Biochemist: The target is a DUF4160 domain-containing protein from Flavobacteriales bacterium: MAPKAIKPDVEGYAFYFWSEEGAEPPHVHVNKGDGHAKWWLLPEPVEVYSYGFKKQERKRIYELINTHHGTIIKAWNSHFKRQ

The starting nanobody, numbered sequentially, is: QVQLQESGGGLVQAGGSLRLSCAASGSSISGLAMGWYRQAPGKEREFVATILSNGKTYYADSVKGRFTISRDNAKNTVYLQMNSLKPEDTAVYYCAVPDPRRYSGGRPSYYWGQGTQVTVSS

The two are predicted to dock like this:
């Protein structure tokens, strides 16, 4: 099971990591329904790709990542033990 | 749908340079992020570099300042310029492109090339 970066899901969006990607720069995957996205977190959130999300959903995901930015970074560091 | 072919690997002495190429076929890469990964014998595959569709780049700390990723969308090709090579850079280098439309079981899907060997002698 992929570890969640934010618990519980926010507005139906799951924010999670893949353990196989711990060597990459800090990032988060987002899923809701058929929608999937990957966002890098530093120095600021950047959308890597998005599929199945409408324009307004992509904007909302950006807002949520900014609101939870510190939490997601902390979860990343805790899970992958990267300093 | 996307097929990736790496080239440009070889044997080089420490301090030397190589330029890897990754030619994509089957679909345009212009709207996609592209990445380079490497795997040394007995080790897990590790991230090397990525270039986003808008040209923004990211590098693993171990290669930052020595490697440069670039893309030529007209040639459907991504490059990795590797300078100041060290024996620790010895690995099979793979290019990859994500395909979020081929999402499986919560796992993101990637197209991978077959890899090109880079060997750096001291």
């Amino acid at each position: 099971m992929a570890p969640k970066a934010i618990k519980p899901d926010v507005e139906g969006y799951a924010f999670y990591f893949w353990s196989e990607e711990g060597a990459e720069p800090p990032h988060v995957h987002v899923n809701k329904g058929d929608g999937h996205a990957k966002w890098w977190l530093l120095p600021e959130p950047v959308e890597v790709y998005s599929y199945g999300f409408k324009k307004q959903e992509r904007k909302r995901i950006y807002e949520l990542i900014n609101t939870h930015h510190g939490t997601i970074i902390k979860a990343w560091n805790s899970h992958f033990k990267r300093q | 749908q996307v097929q990736l072919q790496e080239s440009g690997g070889g044997l080089v002495q420490a301090g030397g340079s190589l330029r890897l190429s990754c030619a994509a076929s089957g679909s345009s890469i212009s709207g996609l992020a592209m990445g380079w990964y490497r795997q040394a014998p007995g080790k897990e595959r590790e991230f090397v570099a990525t270039i986003l569709s808008n040209g923004k780049t990211y590098y693993a700390d171990s290669v930052k300042g020595r490697f440069t990723i670039s893309r030529d969308n007209a040639k459907n090709t991504v490059y990795l310029q590797m300078n100041s090579l060290k024996p620790e850079d010895t690995a099979v280098y793979y290019c990859a492109v994500p395909d979020p439309r081929r999402y499986s079981g919560g796992r993101p899907s990637y197209y991978w090339g077959q890899g090109t060997q880079v060997t750096v002698s001291s």

Structural biologist: Every structure and every effect of an edit here is computed, not measured.

Biochemist: Do L32F, Y103G and G105S together give better affinity than the starting design has?

Structural biologist: No, poorer predicted affinity, with no reliable pose. Of the original binder residues, Y103 rests on the target's H36, G105 grazes its W18, and L32 has no steady contact. I can't single out a cause.

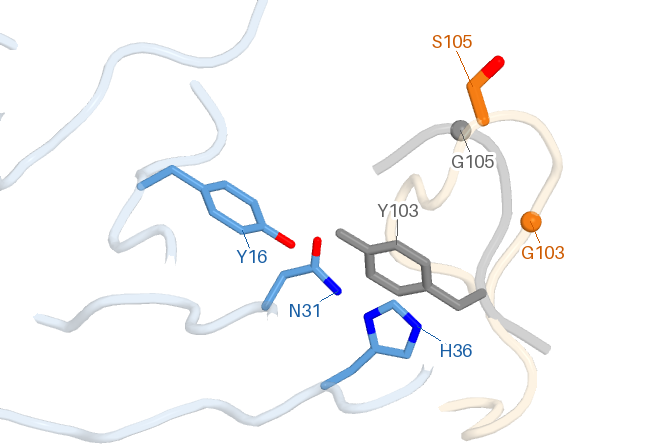
Y103G and G105S overlaid on the earlier pose near Y16, N31 and H36, with old side chains gray, new ones orange and target residues blue. Dashes in these pictures mark polar contacts in a single prediction; some don't hold up in repeat predictions, and the text doesn't count them.

Biochemist: What's the effect of Y103G alone?

Structural biologist: Neutral, as predicted. CDR3 gives up the ring's contact with target H36, and binder P100 leaves target Y49, so both contacts seem dispensable. The starting design remains the incumbent.

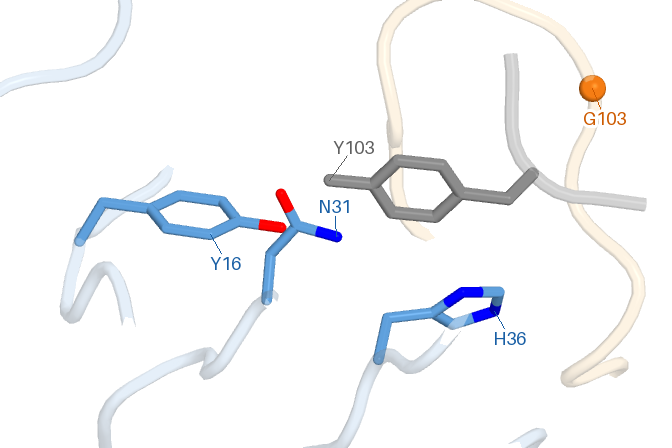
Y103G beside target Y16, N31 and H36.

Biochemist: Does combining L32F, L52G and G105S help or hurt?

Structural biologist: It hurts in the prediction, and the placement is uncertain. Glycine removes the CDR2 leucine that lies against target V48. Both losing mutants share L32F and G105S, which casts suspicion on that pair without isolating either.

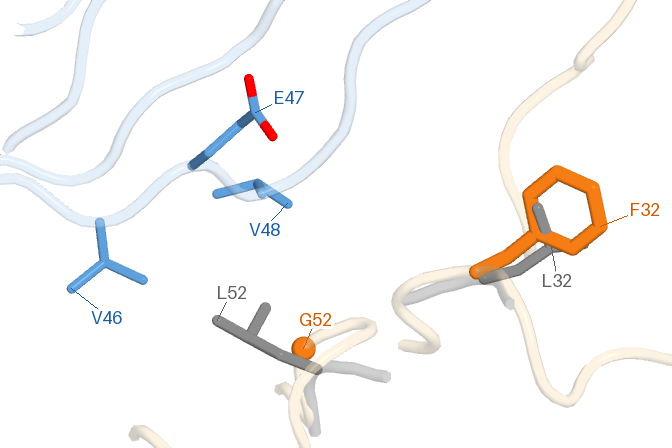
L52G and L32F overlaid on the earlier pose near target V46, E47 and V48.

Biochemist: Before I order L52G, P98V and Y103G together, do they hurt binding?

Structural biologist: No, they're predicted to help greatly, and this becomes the incumbent. Binder G52 only brushes target V48, but neighbouring S53 gains a backbone-to-backbone hydrogen bond with it. Binder T50 gains a hydrogen bond to target W40, and A33 joins V98 against target Y49. G103 makes no steady contact. Removing the leucine may let CDR2 approach the target's strand, though I can't divide the credit among the edits.

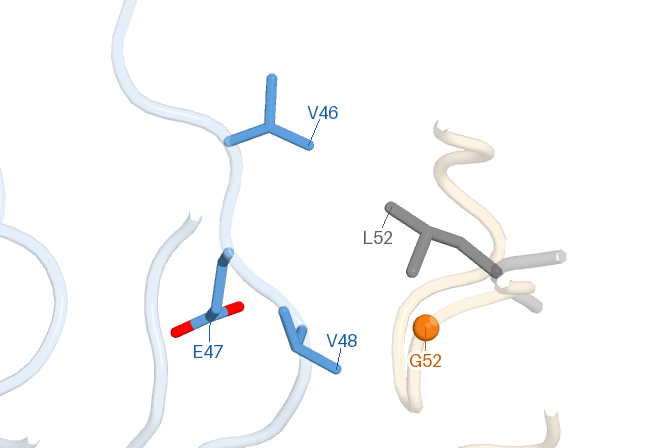
L52G beside target V46, E47 and V48.

Biochemist: Do T50V, G106A and R107F improve on the incumbent's affinity?

Structural biologist: No, predicted affinity is far poorer, with no trustworthy pose. Valine lacks the hydroxyl that T50 can offer target W40. Phenylalanine can't keep R107's salt bridge to target E20, and alanine may constrain the backbone where G106 bonds to target Y16. Any of these could matter.

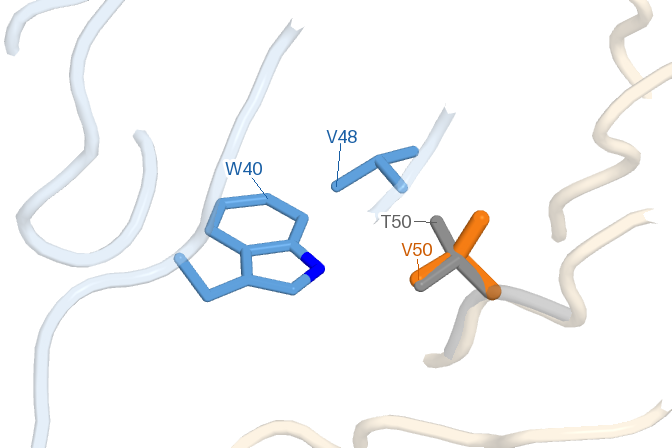
T50V overlaid on the earlier pose near target W40 and V48.

Biochemist: What's the effect of G52A, Y58H and G106N?

Structural biologist: Strongly negative, by prediction. Binder Y58 spans the target's P25, W40, L42 and V46 and hydrogen-bonds to the L42 backbone; histidine keeps only W40. Binder N106 lies against target Y16 and N31 but lacks glycine's backbone bond, and N54 loses its bond to target E47. A52 does pack on target V48, but that evidently doesn't compensate.

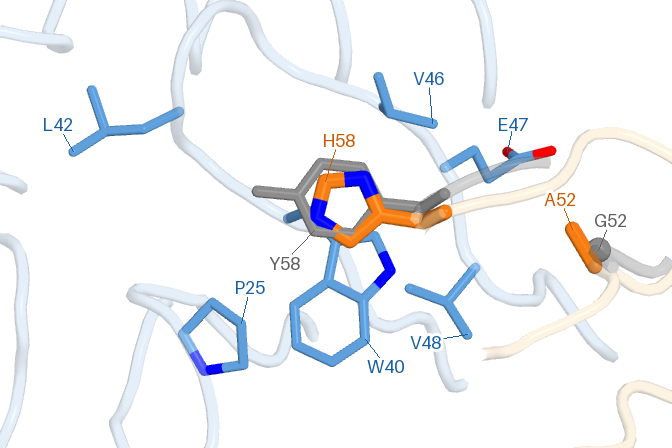
Y58H and G52A among target P25, W40, L42, V46 and V48.

Biochemist: Does G105S by itself help or hurt?

Structural biologist: Neither, in the model, so it isn't kept. A faint touch on target W18 disappears, while binder K56 settles against target V46. That points more toward L32F in the earlier losses, although the background now differs.

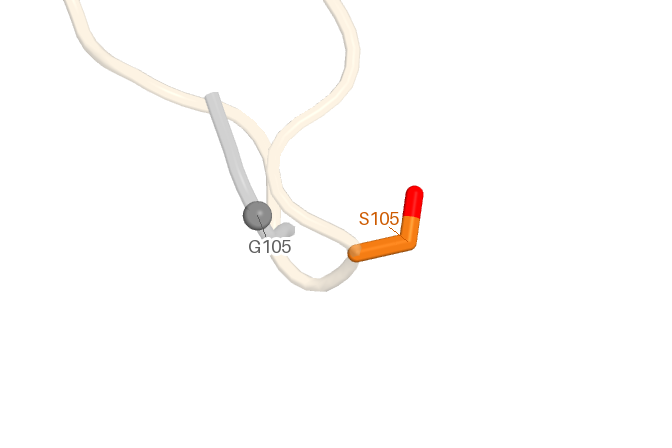
G105S, with the old binder laid onto the new pose and no target residue close enough to draw.

Biochemist: Before P108M goes on the order sheet, does it hurt binding?

Structural biologist: Yes, predicted binding suffers badly, and no dependable pose emerges. This CDR3 proline sits against the target's W18 and H29. Its ring probably both fits those aromatic side chains and stiffens the loop, which flexible methionine can't do.

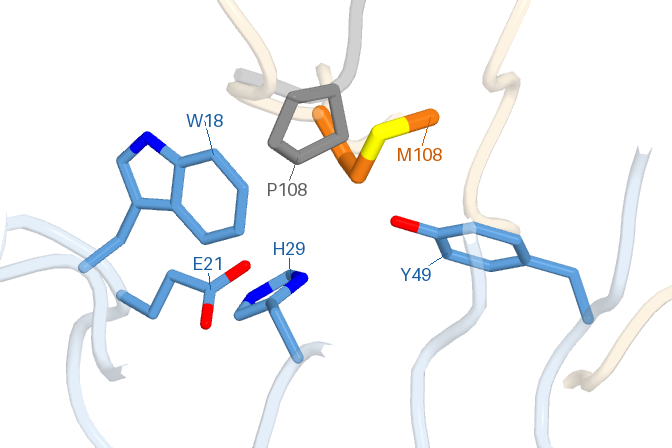
P108M near target W18, E21, H29 and Y49.

Biochemist: Does S109A give better affinity than the incumbent has?

Structural biologist: No, far poorer predicted affinity, without a credible pose. Binder S109 has no steady target contact, so the contacts don't explain this. Its hydroxyl might support the shape of CDR3.

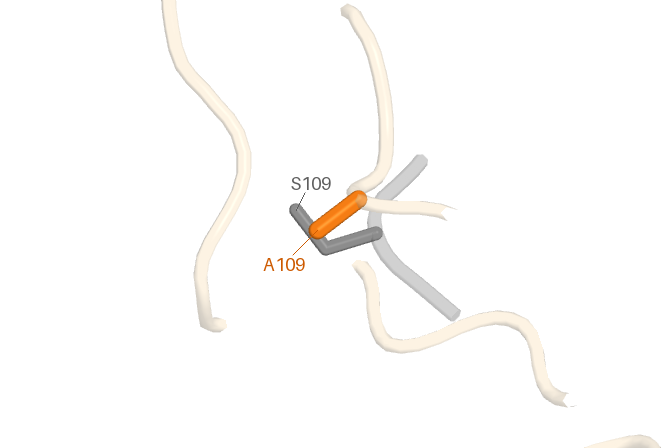
S109A, with no target residue close enough to draw.

Biochemist: What do L32I, Y58L and P100T do to binding?

Structural biologist: Negative, heavily so in the prediction, and the pose is unresolved. Leucine lacks Y58's broad ring and hydroxyl. Threonine replaces a proline that packs on target Y51 and makes a backbone bond to target H36. L32 only skims Y51, but I can't separate the three effects.

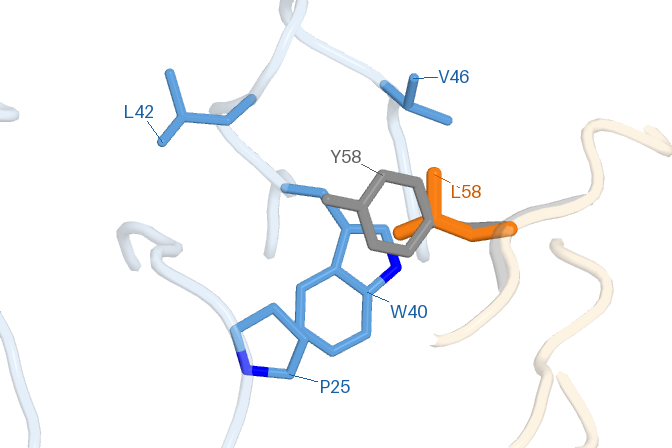
Y58L overlaid on the earlier pose near target P25, W40, L42 and V46.

Biochemist: Does T57L help or hurt?

Structural biologist: It helps predicted binding and joins the incumbent. Both side chains at this CDR2 position just graze target V46. The gains are in the binder's framework: Y37 packs on target E21, E44 packs on target A23, and R45 hydrogen-bonds to the E21 backbone. The effect looks indirect, perhaps a subtle reseating against that target loop.

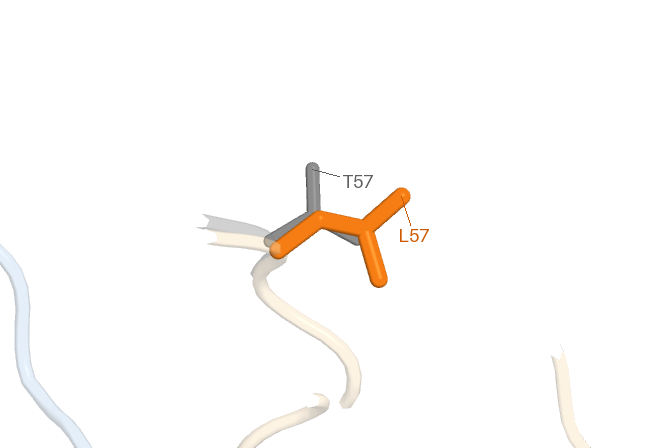
T57L, with no target residue close enough to draw.

Biochemist: Before I order P108Q, does it hurt binding?

Structural biologist: Yes, predicted binding falls steeply, with no convincing placement. Polar glutamine fares like nonpolar methionine, suggesting that the target's W18 and H29 suit proline's compact, rigid shape.

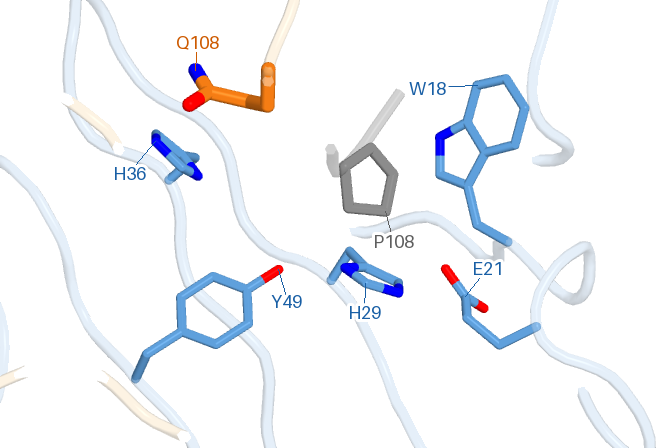
P108Q overlaid on the earlier pose near target W18, E21, H29, H36 and Y49.

Biochemist: Do T50E, G106A and Y110F give better affinity?

Structural biologist: No, predicted affinity is much poorer, and the pose is unreliable. Glutamate brings a charge to where T50 meets target W40, and phenylalanine removes the hydroxyl through which Y110 can bond to target K38. G106, the partner of target Y16, is replaced again, but never alone, so its share is unknown.

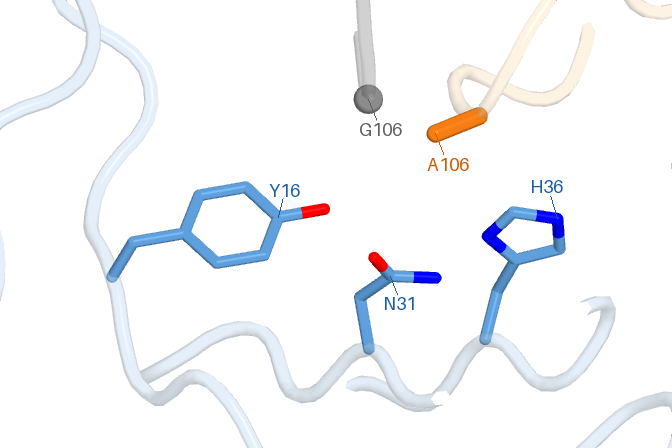
G106A near target Y16, N31 and H36.

Biochemist: What's the effect of Y58R, P100S and P108G?

Structural biologist: Very negative in the model, with no settled pose. Arginine puts a charge on the largely nonpolar target patch that Y58 covers. CDR3 also loses the prolines that rest on target Y51, W18 and H29, probably loosening the loop.

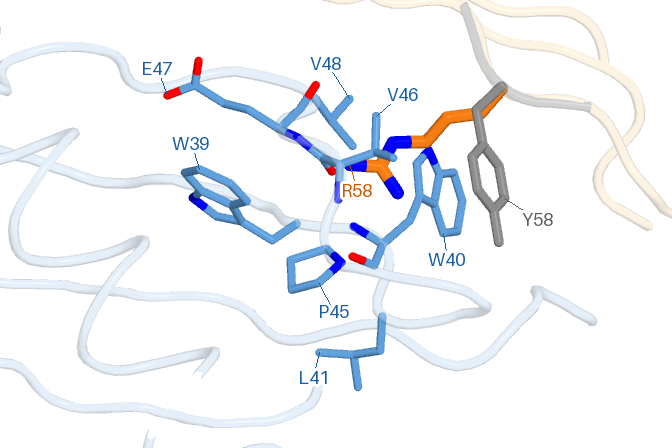
Y58R overlaid on the earlier pose near target W40, L41, P45 and V46.

Biochemist: Does Y110E help or hurt?

Structural biologist: It hurts predicted binding. The tyrosine packs on target E21 and hydrogen-bonds to target K38; glutamate holds neither, and the framework contacts gained with T57L vanish. One might expect a salt bridge to K38, but the shorter side chain may not reach, and E21 may repel it.

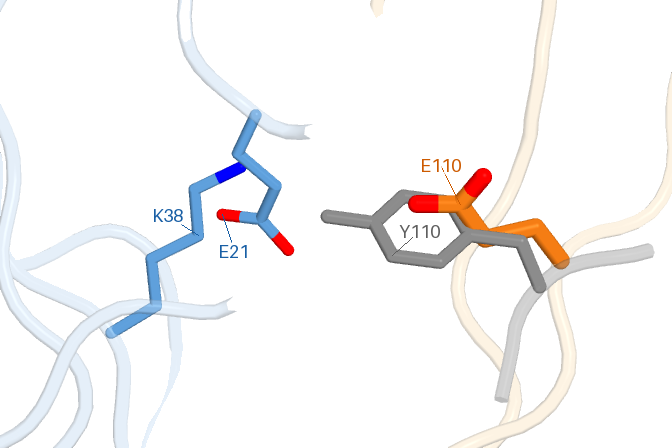
Y110E beside target E21 and K38.

Biochemist: Before I order A33I, T50S and P100H, do they hurt binding?

Structural biologist: Yes, severely by prediction, leaving the placement in doubt. In CDR1, A33 fits against the target's V48 and Y49 with a backbone bond to Y51, and isoleucine may crowd that spot. Serine drops T50's methyl beside target W40, while histidine replaces the proline on target Y51. No edit is isolated.

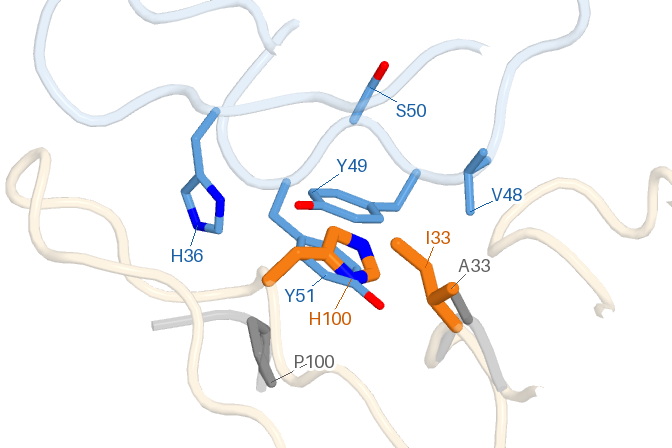
A33I and P100H overlaid on the earlier pose near target H36, V48, Y49 and Y51.

Biochemist: Does P100L give better affinity than the incumbent has?

Structural biologist: No, far poorer predicted affinity. Leucine keeps neither the packing on target Y51 nor the backbone bond to target H36. The pose shifts, and CDR2 loses T50's packing on target W40, N54's bond to target E47 and K56's contact with target V46. I infer that proline helps position the whole binder, consistent with the other replacements here.

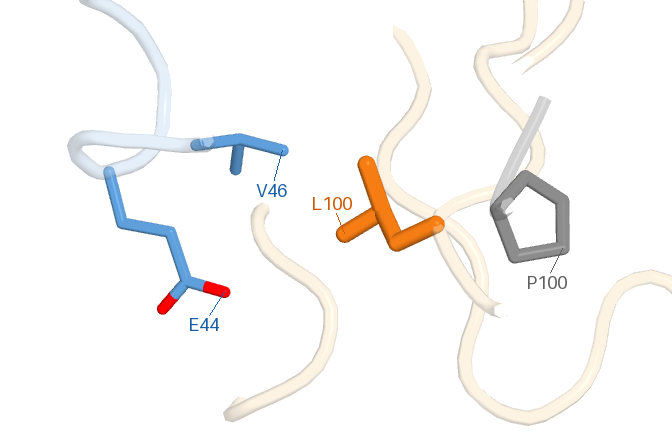
P100L, with the old binder laid onto the new pose, near target E44 and V46.

Biochemist: What's the effect of A33S, L57N and R102N?

Structural biologist: Sharply negative, as computed. Binder S33 still packs on target V48 and Y49 but loses the backbone bond to Y51. N57 has no steady contact, nor does position 102 before or after. Binder R45 loses its bond to target E21, while Y110 gains contact with target E20. The lost bonds may contribute, but these modest changes don't fully explain the drop.

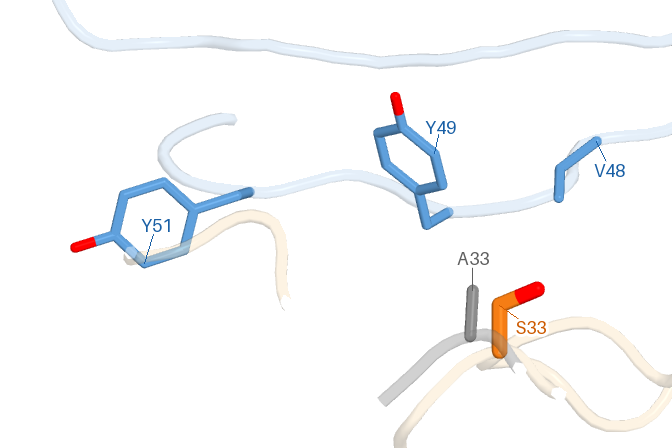
A33S beside target V48, Y49 and Y51.

Biochemist: Does L32E help or hurt?

Structural biologist: It hurts, according to the prediction. In the incumbent, L32 packs on target Y51. Glutamate makes no steady contact, and the framework contacts gained with T57L are lost. A charge probably suits that aromatic surface poorly, though greasiness may not suffice, since the phenylalanine and isoleucine combinations also lose.

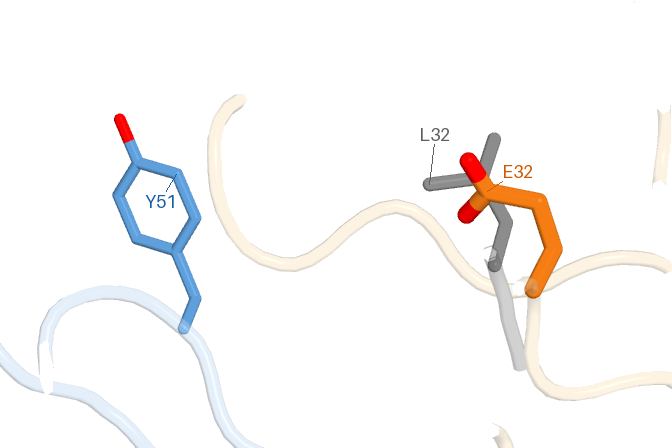
L32E beside target Y51.

Biochemist: Which design comes out best overall?

Structural biologist: The one carrying L52G, T57L, P98V and Y103G. Its modelled interface is confident, and its predicted binding is far better than the start's.

Its sequence is: QVQLQESGGGLVQAGGSLRLSCAASGSSISGLAMGWYRQAPGKEREFVATIGSNGKLYYADSVKGRFTISRDNAKNTVYLQMNSLKPEDTAVYYCAVVDPRRGSGGRPSYYWGQGTQVTVSS

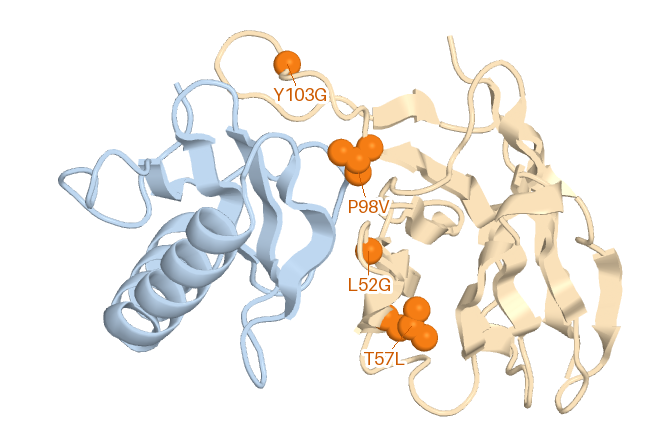
The final complex, with the target pale blue, the binder pale orange and side chains that differ from the start as orange spheres.

Biochemist: So what does this target want from a binder?

Structural biologist: The predictions favor a close fit along the target's strand from V46 to Y51, with backbone hydrogen bonds from binder A33 and S53 and nonpolar packing from L32 and V98. Small residues at 33 and 52 appear to suit that fit. Target W40 is met by binder T50 and the broad ring of Y58, although the evidence at 33, 50, 52, 58 and 98 comes only from combined edits.

Single edits make the clearest case in CDR3: proline at 100 against target Y51, proline at 108 against target W18 and H29, and tyrosine at 110 against target E21 and K38. Binder G106 and R107 add contacts with target Y16 and W18, while framework Y37, E44, R45 and F47 hold the target's loop from E21 to P25.

The predictions argue against replacing either of those prolines or putting glutamate at 32 or 110. They also warn against treating residues with little contact as free to change: 103 and 105 tolerate the edits tried, but serine at 109 and leucine at 57 are both favored.